The target was a STAS domain-containing protein from unclassified Bacteroidota.

Target sequence: MSRTKTITYKGEDIFYMDFSNAKDRQEVSDVMKDSIAYIRNQPLGSVMALTNMENIFFNMDIKDDFQHFIKDNKPYIKTSSLFGLSGLARILFNGLMKITGRDIRSYETMIDAQEFLLKRN

Starting antibody Fv (heavy chain H:, light chain L:, each numbered sequentially): VH: EVQLVESGGGLVQPGKSLKLSCEASGFTFSNGPQHWVRQAPGRGLESVAYINGDSSYIKYADAVKGRFTVSRDNAKNLLFLQMNILKSEDTAMYYCARPEYQSEYWGQGTMVTVSS VL: DIQMTQSPSSLPASLGDRVTINCQASQDISRHLNWYQQKPGKAPKLLIYYASFLADGVPSRFSGSGSGRDSSFTISSLESEDIGSYYCQQHDPYSSTFGPGTKLEIK

Structure prediction before any mutation:
């Protein structure tokens, strides 16, 4: 089952990354591998990205992986949002935004995150 | 099914010009960058020129700046390398590459020999 | 431009050996580091991208690691088909620089 796909929402193509319920570093890494393969093959500044972070496991290694992932993808991203962050993952992700200088908007639901991407299109 | 086919190589005298072409097929050429890489006989790989999908960003190796020009025609799926003021150290196999992740897309190369 | 170095430049090894090749960049390149294999007379073949991800169809005996300025490439158990030259490459959306290469030979 693929954790990455392109979805069409109100006429726009959105790249969806599903990190939900990832239980260890390997599961997170598998999503990042497929995501990098898609994102880095797109025109600069072209990708509308939607990330599902629901119930994700976080530790220091995964935080470091996300730090590189978020920073290194930046040139390809037009706009980005995520949903489903809670608990410790929210705290660690907020720290990542400060470190990377990114402002990836966080929402409670997938629909709200999708609507943000359309407004910033 | 992905193919990159270089052409335009040959024997040329120092100080002269040569234009290389690369024809792409089997993928959406305009969506991503293209790369010229060369390899002198018995030597390692050297990046020569890089051009992004819409030609808004171009980078050259220091050794070829001011002498080589990379360009692309997205409507015809063509990449070009105009090589002016050729020197003996430009002698190499020239590869056209699509810097894709997960999969390798390289042509077989075209040989350029610069000799008097 | 970014400068890339590799060590060793030549590496004789026996079948079944664990082989490690090191690559160093002149500045921080994050994880923008690829590894290529090249057989004589052939175009290079991508093995590893983004420092540690295996390209499609690449055997699991190949691995990569590192970030910043230092990266390494490992073959866990050398096979006869692994003979060739190995190159690291700094690669990001703005530039690409290859290392000088390592020639891997069977003793």
């Amino acid at each position: 089952m693929s954790r990455t796909k392109t979805i069409t929402y109100k006429g726009e193509d959105i790249f969806y990354m599903d990190f939900s319920n990832a239980k260890d570093r390997q599961e997170v890494s598998d999503v990042m591998k497929d995501s990098i393969a898609y994102i880095r093959n797109q025109p600069l500044g072209s990708v509308m990205a939607l990330t599902n972070m629901e119930n994700i496991f976080f530790n220091m290694d995964i935080k470091d992986d996300f730090q590189h992932f978020i920073k290194d993808n930046k040139p390809y991203i037009k706009t980005s949002s995520l949903f489903g962050l809670s608990g410790l993952a929210r705290i660690l992700f907020n720290g990542l935004m400060k470190i990377t200088g990114r402002d990836i908007r966080s929402y409670e639901t997938m629909i709200d995150a999708q609507e943000f991407l359309l407004k910033r299109n | 099914e992905v193919q990159l086919v270089e052409s335009g190589g040959g024997l040329v005298q120092p100080g002269k010009s040569l234009k290389l072409s690369c024809e792409a097929s089997g993928f959406t050429f305009s969506n991503g960058p293209q790369h010229w890489v060369r390899q002198a006989p018995g030597r390692g790989l050297e990046s020569v020129a890089y051009i992004n999908g819409d030609s808004s960003y171009i980078k050259y190796a220091d050794a070829v700046k001011g002498r080589f020009t990379v360009s692309r025609d997205n409507a015809k799926n063509l990449l070009f390398l105009q090589m002016n003021i050729l020197k003996s150290e430009d002698t190499a196999m020239y590869y056209c590459a699509r810097p894709e992740y997960q999969s390798e897309y390289w042509g077989q190369g075209t040989m350029v020999t610069v000799s008097s | 431009d970014i400068q890339m170095t590799q060590s060793p430049s030549s590496l004789p090894a026996s079948l079944g050996d664990r082989v490690t090749i090191n690559c160093q960049a002149s500045q921080d390149i994050s994880r923008h580091l690829n590894w290529y294999q090249q057989k004589p007379g052939k175009a290079p073949k991508l093995l590893i991208y983004y420092a540690s991800f295996l390209a499609d169809g690449v055997p699991s005996r190949f691995s990569g690691s590192g970030s910043g300025r230092d990266s390494s490439f490992t073959i866990s158990s050398l096979e006869s088909e692994d003979i060739g030259s190995y190159y690291c490459q700094q690669h990001d959306p703005y530039s690409s620089t290859f290392g000088p290469g390592t020639k891997l030979e069977i003793k």

All structures and binding outcomes below were predicted by computer, and none was measured.

The first variant, L:S30M with L:P93I, was far less likely to bind than the starting sequence, by the model. L:S30 had hydrogen-bonded to target D72, and L:P93 had rested against target L44, P75 and Y76. No reliable pose emerged, so the lost hydroxyl and the lost rigid ring both remained possible causes.

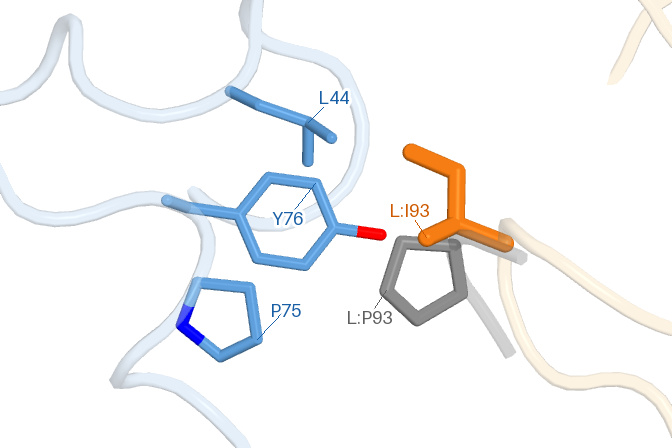
L:P93I overlaid on the parent pose near target L44, P75 and Y76, with the old side chain gray, the new one orange and target residues blue. Dashes in these pictures mark polar contacts in a single prediction; the text follows the consensus of the predictions, so the two can differ.

L:Y49E with L:Y50Q underperformed severely in silico. In the parent sequence, L:Y49 lay against target K33, while L:Y50 contacted target I36, R40 and D72 and hydrogen-bonded to D72 and the H68 backbone. The variant could not be placed with confidence, perhaps because flexible polar side chains could not replace the two rings.

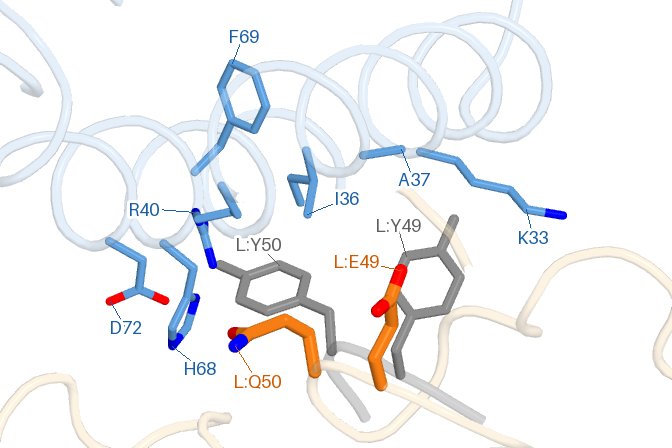
L:Y49E and L:Y50Q overlaid on the parent pose, with target K33, I36, R40, H68 and D72.

Pairing H:Y101M with L:Y50H made binding much less likely, by the model. H:Y101 had met target I36 and R40, with a backbone hydrogen bond to N41. The new pose was uncertain. Histidine may have been too short to reach the hydrogen-bond partners of L:Y50, though either mutation could have contributed.

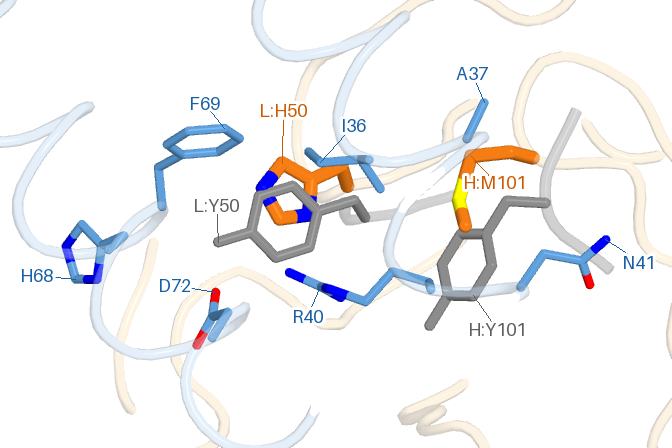
H:Y101M and L:Y50H beside target I36, R40, N41, H68 and D72.

L:S30V with L:Y49S also fell far behind in silico. Valine could not repeat the serine's hydrogen bond to target D72, and serine offered target K33 much less surface than tyrosine had. Without a dependable pose, both explanations stayed tentative.

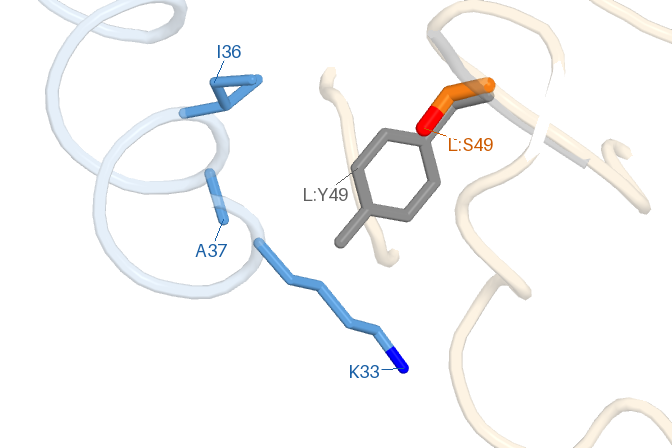
L:Y49S superimposed on the parent pose near target K33, I36 and A37.

H:Q102R with L:S52R outperformed the start in silico and became the parent sequence. H:R102 kept the glutamine's contact with target A37 and added a salt bridge to D34. L:R52 hydrogen-bonded to target S29, where the short serine had lacked a steady partner. These gains apparently outweighed placing L:R52 near the like-charged target R25 and losing the contact between L:Y94 and target P75.

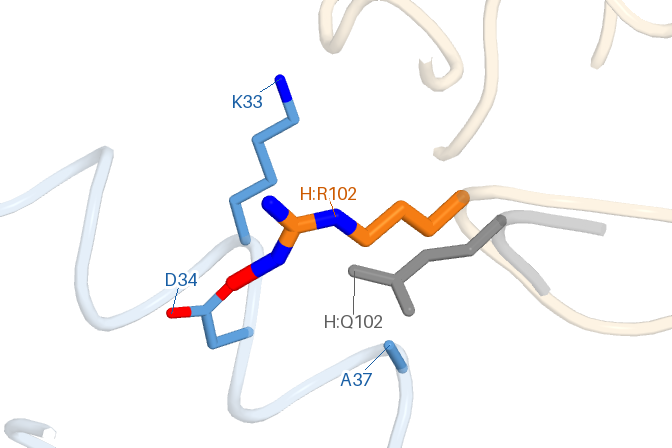
H:Q102R with target K33, D34 and A37.

Adding H:P99I and L:Y94L left the antibody less likely to bind, by the model. Neither residue at H:99 steadily touched the target. The leucine lost the tyrosine's contact with target L44, and L:Y49 lost a hydrogen bond it had been making to the target K33 backbone. Either loss might have mattered.

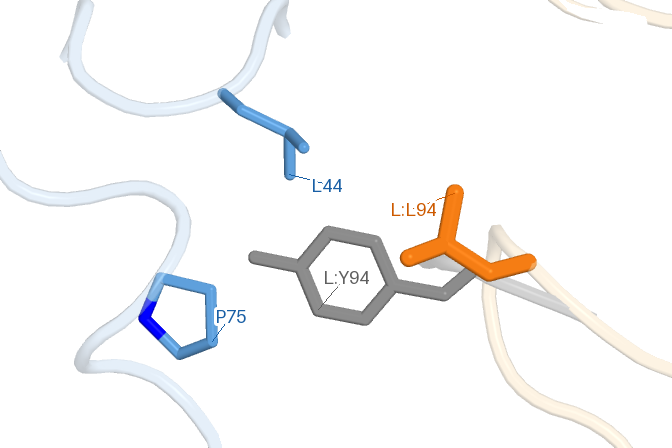
L:Y94L near target L44 and P75.

L:Y50E with L:Y94R underperformed the parent sequence by a wide margin in silico. L:E50 still met target I36 and formed a salt bridge with R40, but gave up the hydrogen bonds to H68 and D72 and put negative charge beside D72. L:R94 only grazed target L44, and L:P93 lost target P75. A further salt bridge, from L:R52 to target D65, evidently did not compensate.

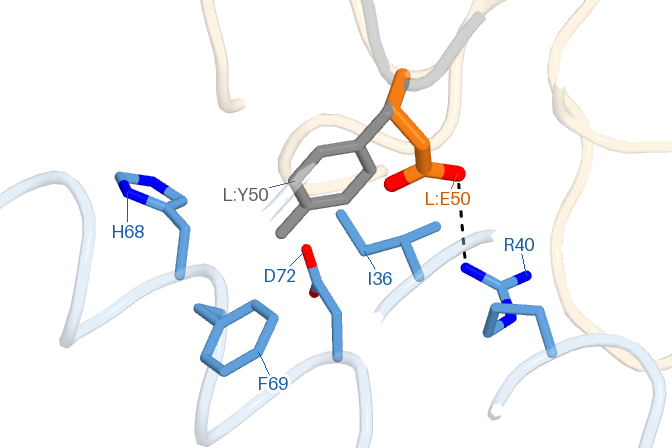
L:Y50E among target I36, R40, H68, F69 and D72.

With H:P99Y and L:Y94H, binding was about as likely as before, by the model, and the parent sequence was retained. Neither new residue held a steady target contact. L:Y50 gained a hydrogen bond to target R40, possibly offsetting contacts lost by L:Y49 and L:P93. Losing the contact between L:94 and target L44 was therefore not always costly.

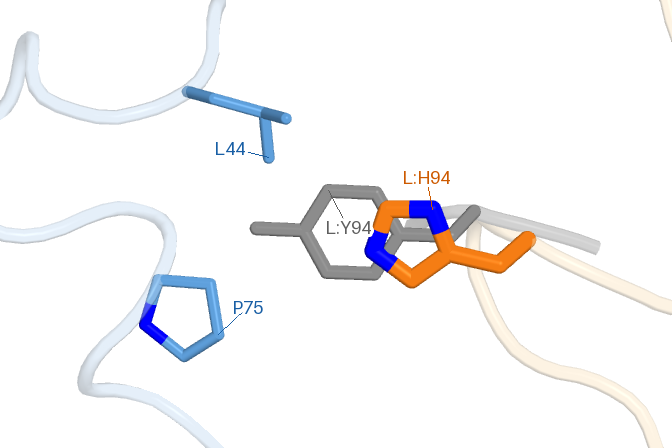
L:Y94H beside target L44 and P75.

The variant carrying L:S30D and L:F53I underperformed heavily in silico. L:F53 had covered target S29, M32 and K33. No trustworthy pose was found, but aspartate could have repelled target D72, the serine's former partner, and branched isoleucine may have fitted the helix less well than a flat ring.

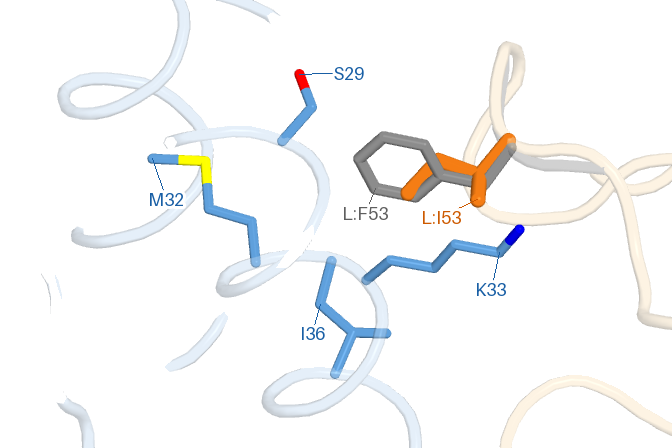
L:F53I overlaid on the parent pose, with target S29, M32, K33 and I36.

H:G32S with H:E100D performed on a par with the parent sequence in silico and was not kept. H:32 had no steady target contact before or after. The shorter aspartate only brushed target N41, against which the glutamate had packed, suggesting that this contact contributed little.

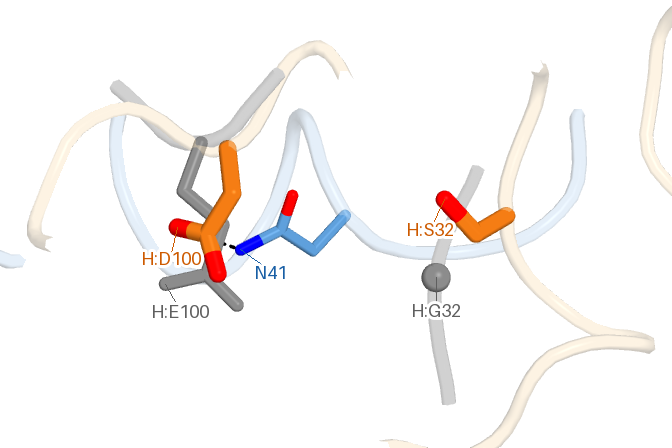
H:E100D and H:G32S with target N41.

Together, H:Y101M and L:P93T made the antibody far less likely to bind, by the model. H:Y101 had pressed against target R40, and L:P93 against target L44, P75 and Y76. The variant gave no convincing pose. Both variants with H:M101 fared badly, as did both that replaced L:P93, so the cost could not be assigned to either position.

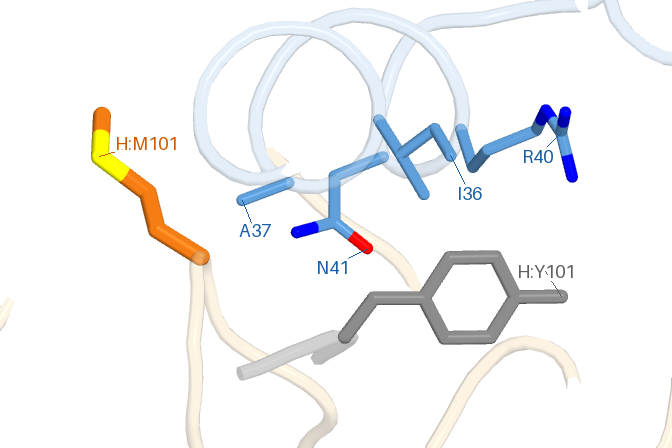
H:Y101M overlaid on the parent pose, with target I36, A37, R40 and N41.

H:P99I with L:Y49F roughly matched the parent sequence in silico and was not adopted. H:I99 again lacked a steady partner. Phenylalanine kept the packing on target K33 and I36 without the hydrogen bond to the K33 backbone, suggesting that the ring mattered more than the hydroxyl. This also pointed to L:Y94L as the cause of the earlier drop alongside H:P99I, although the contacts did not clearly explain why leucine fared worse than histidine there.

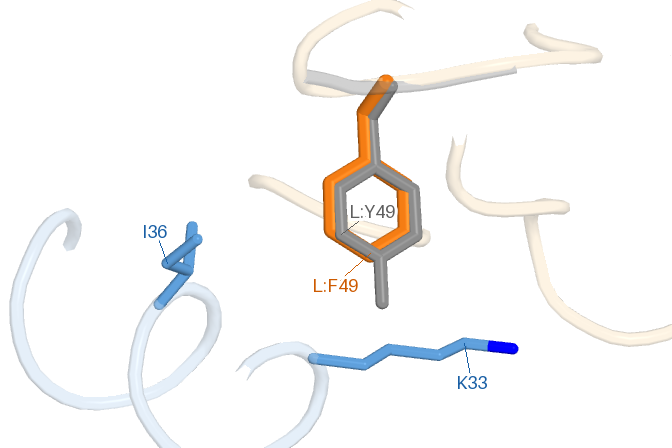
L:Y49F next to target K33 and I36.

H:G32Y with H:E100G left the modelled likelihood of binding essentially unchanged and was also set aside. Glycine gave up most of the contact with target N41, while the new tyrosine settled against that residue, possibly standing in for the glutamate.

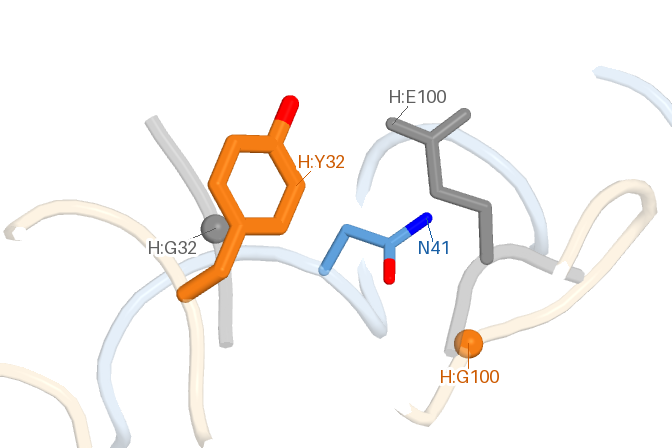
H:E100G and H:G32Y around target N41.

H:N52L with H:Y101S was more likely to bind, by the model, and became the new parent sequence. Leucine packed against target L44, a hydrophobic match where asparagine had made no steady contact. H:S101 gave up the tyrosine's packing on target R40 and scarcely reached N41, while L:H32 gained hydrogen bonds to target R40 and D72. The smaller side chain may have let target R40 reposition, but the two mutations were not tested separately.

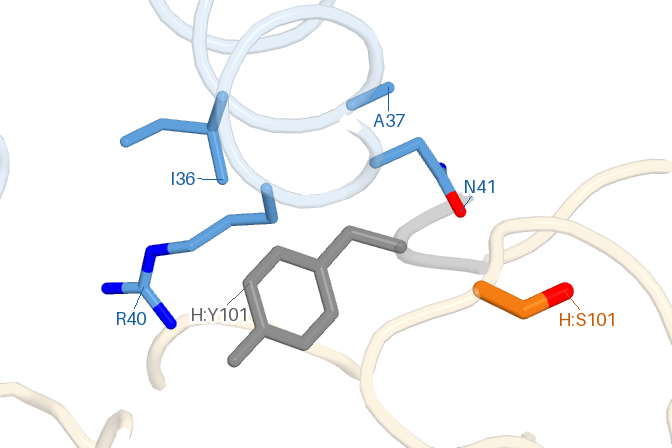
H:Y101S beside target I36, A37, R40 and N41.

H:P99G with H:E100H roughly tied with this parent in silico and was not carried forward. H:99 still had no steady partner. The histidine packed against target R40, which the glutamate had only skimmed, and L:F53 picked up target I36. However, L:H32 lost its hydrogen bond to target R40, so the changes may have cancelled.

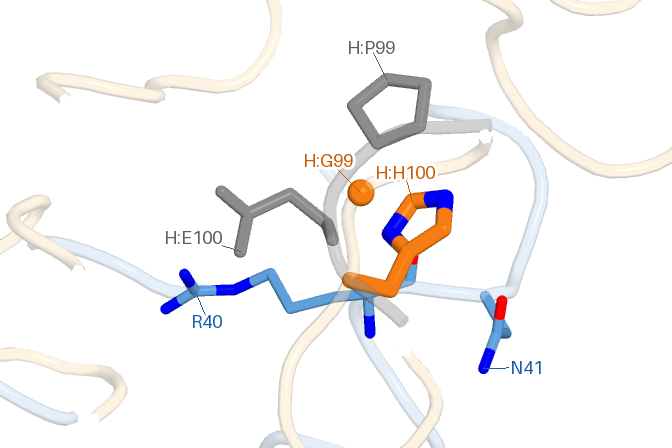
H:E100H and H:P99G near target R40 and N41.

H:N31L with L:R31S underperformed in silico. The leucine preserved the asparagine's contact with target P43. L:R31 had formed salt bridges to target D64 and D65 and leaned on H68, whereas serine made only glancing contact with target H68 and D72. Losing those charge pairs was the likelier cause, despite relief from the nearby positive target R25 and new packing of L:Y50 on target R40.

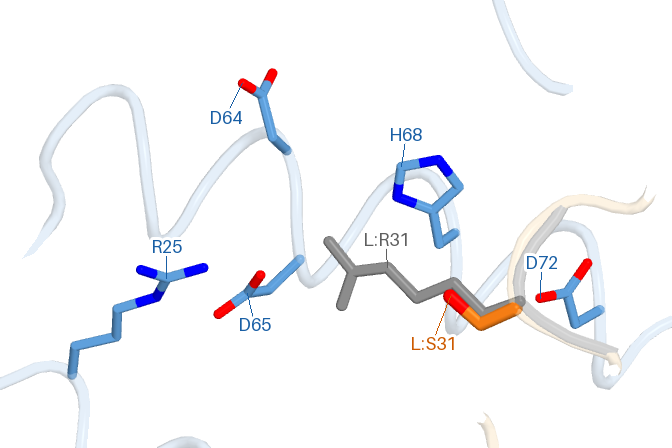
L:R31S with target R25, D64, D65, H68 and D72.

The best design overall carried H:N52L, H:Y101S, H:Q102R and L:S52R. It outperformed the starting sequence in silico, and its interface was predicted with confidence.

Final sequence: VH: EVQLVESGGGLVQPGKSLKLSCEASGFTFSNGPQHWVRQAPGRGLESVAYILGDSSYIKYADAVKGRFTVSRDNAKNLLFLQMNILKSEDTAMYYCARPESRSEYWGQGTMVTVSS VL: DIQMTQSPSSLPASLGDRVTINCQASQDISRHLNWYQQKPGKAPKLLIYYARFLADGVPSRFSGSGSGRDSSFTISSLESEDIGSYYCQQHDPYSSTFGPGTKLEIK

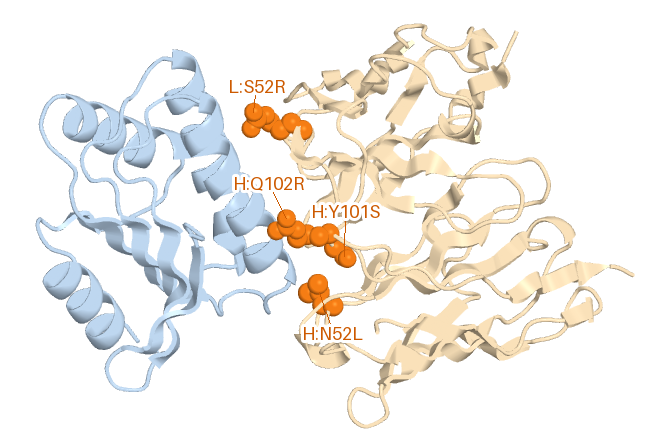
The whole final complex, with the target pale blue, the antibody pale orange and the side chains that differ from the start as orange spheres.

The predictions favored an interface carried mainly by the light chain. The target's acidic patch was best served by hydrogen bonds from L:S30, L:H32 and L:Y50 to D72, and by the positive L:R31 against D64 and D65. Aromatic rings at L:49, L:50 and L:53 suited the helix bearing target M32, K33 and I36, and proline at L:93 suited target L44, P75 and Y76. The predicted gains came in pairs: arginines at H:102 and L:52 reaching target D34 and S29, and a hydrophobic H:52 against target L44 together with a small H:101. H:32, H:99 and H:100 appeared tolerant of change.

The model disfavored variants that put an acid near target D72, removed the charge at L:31, or replaced L:S30, L:Y50, L:P93 or the rings at L:49 and L:53. Because every variant changed two residues, these preferences for individual positions remained inferences.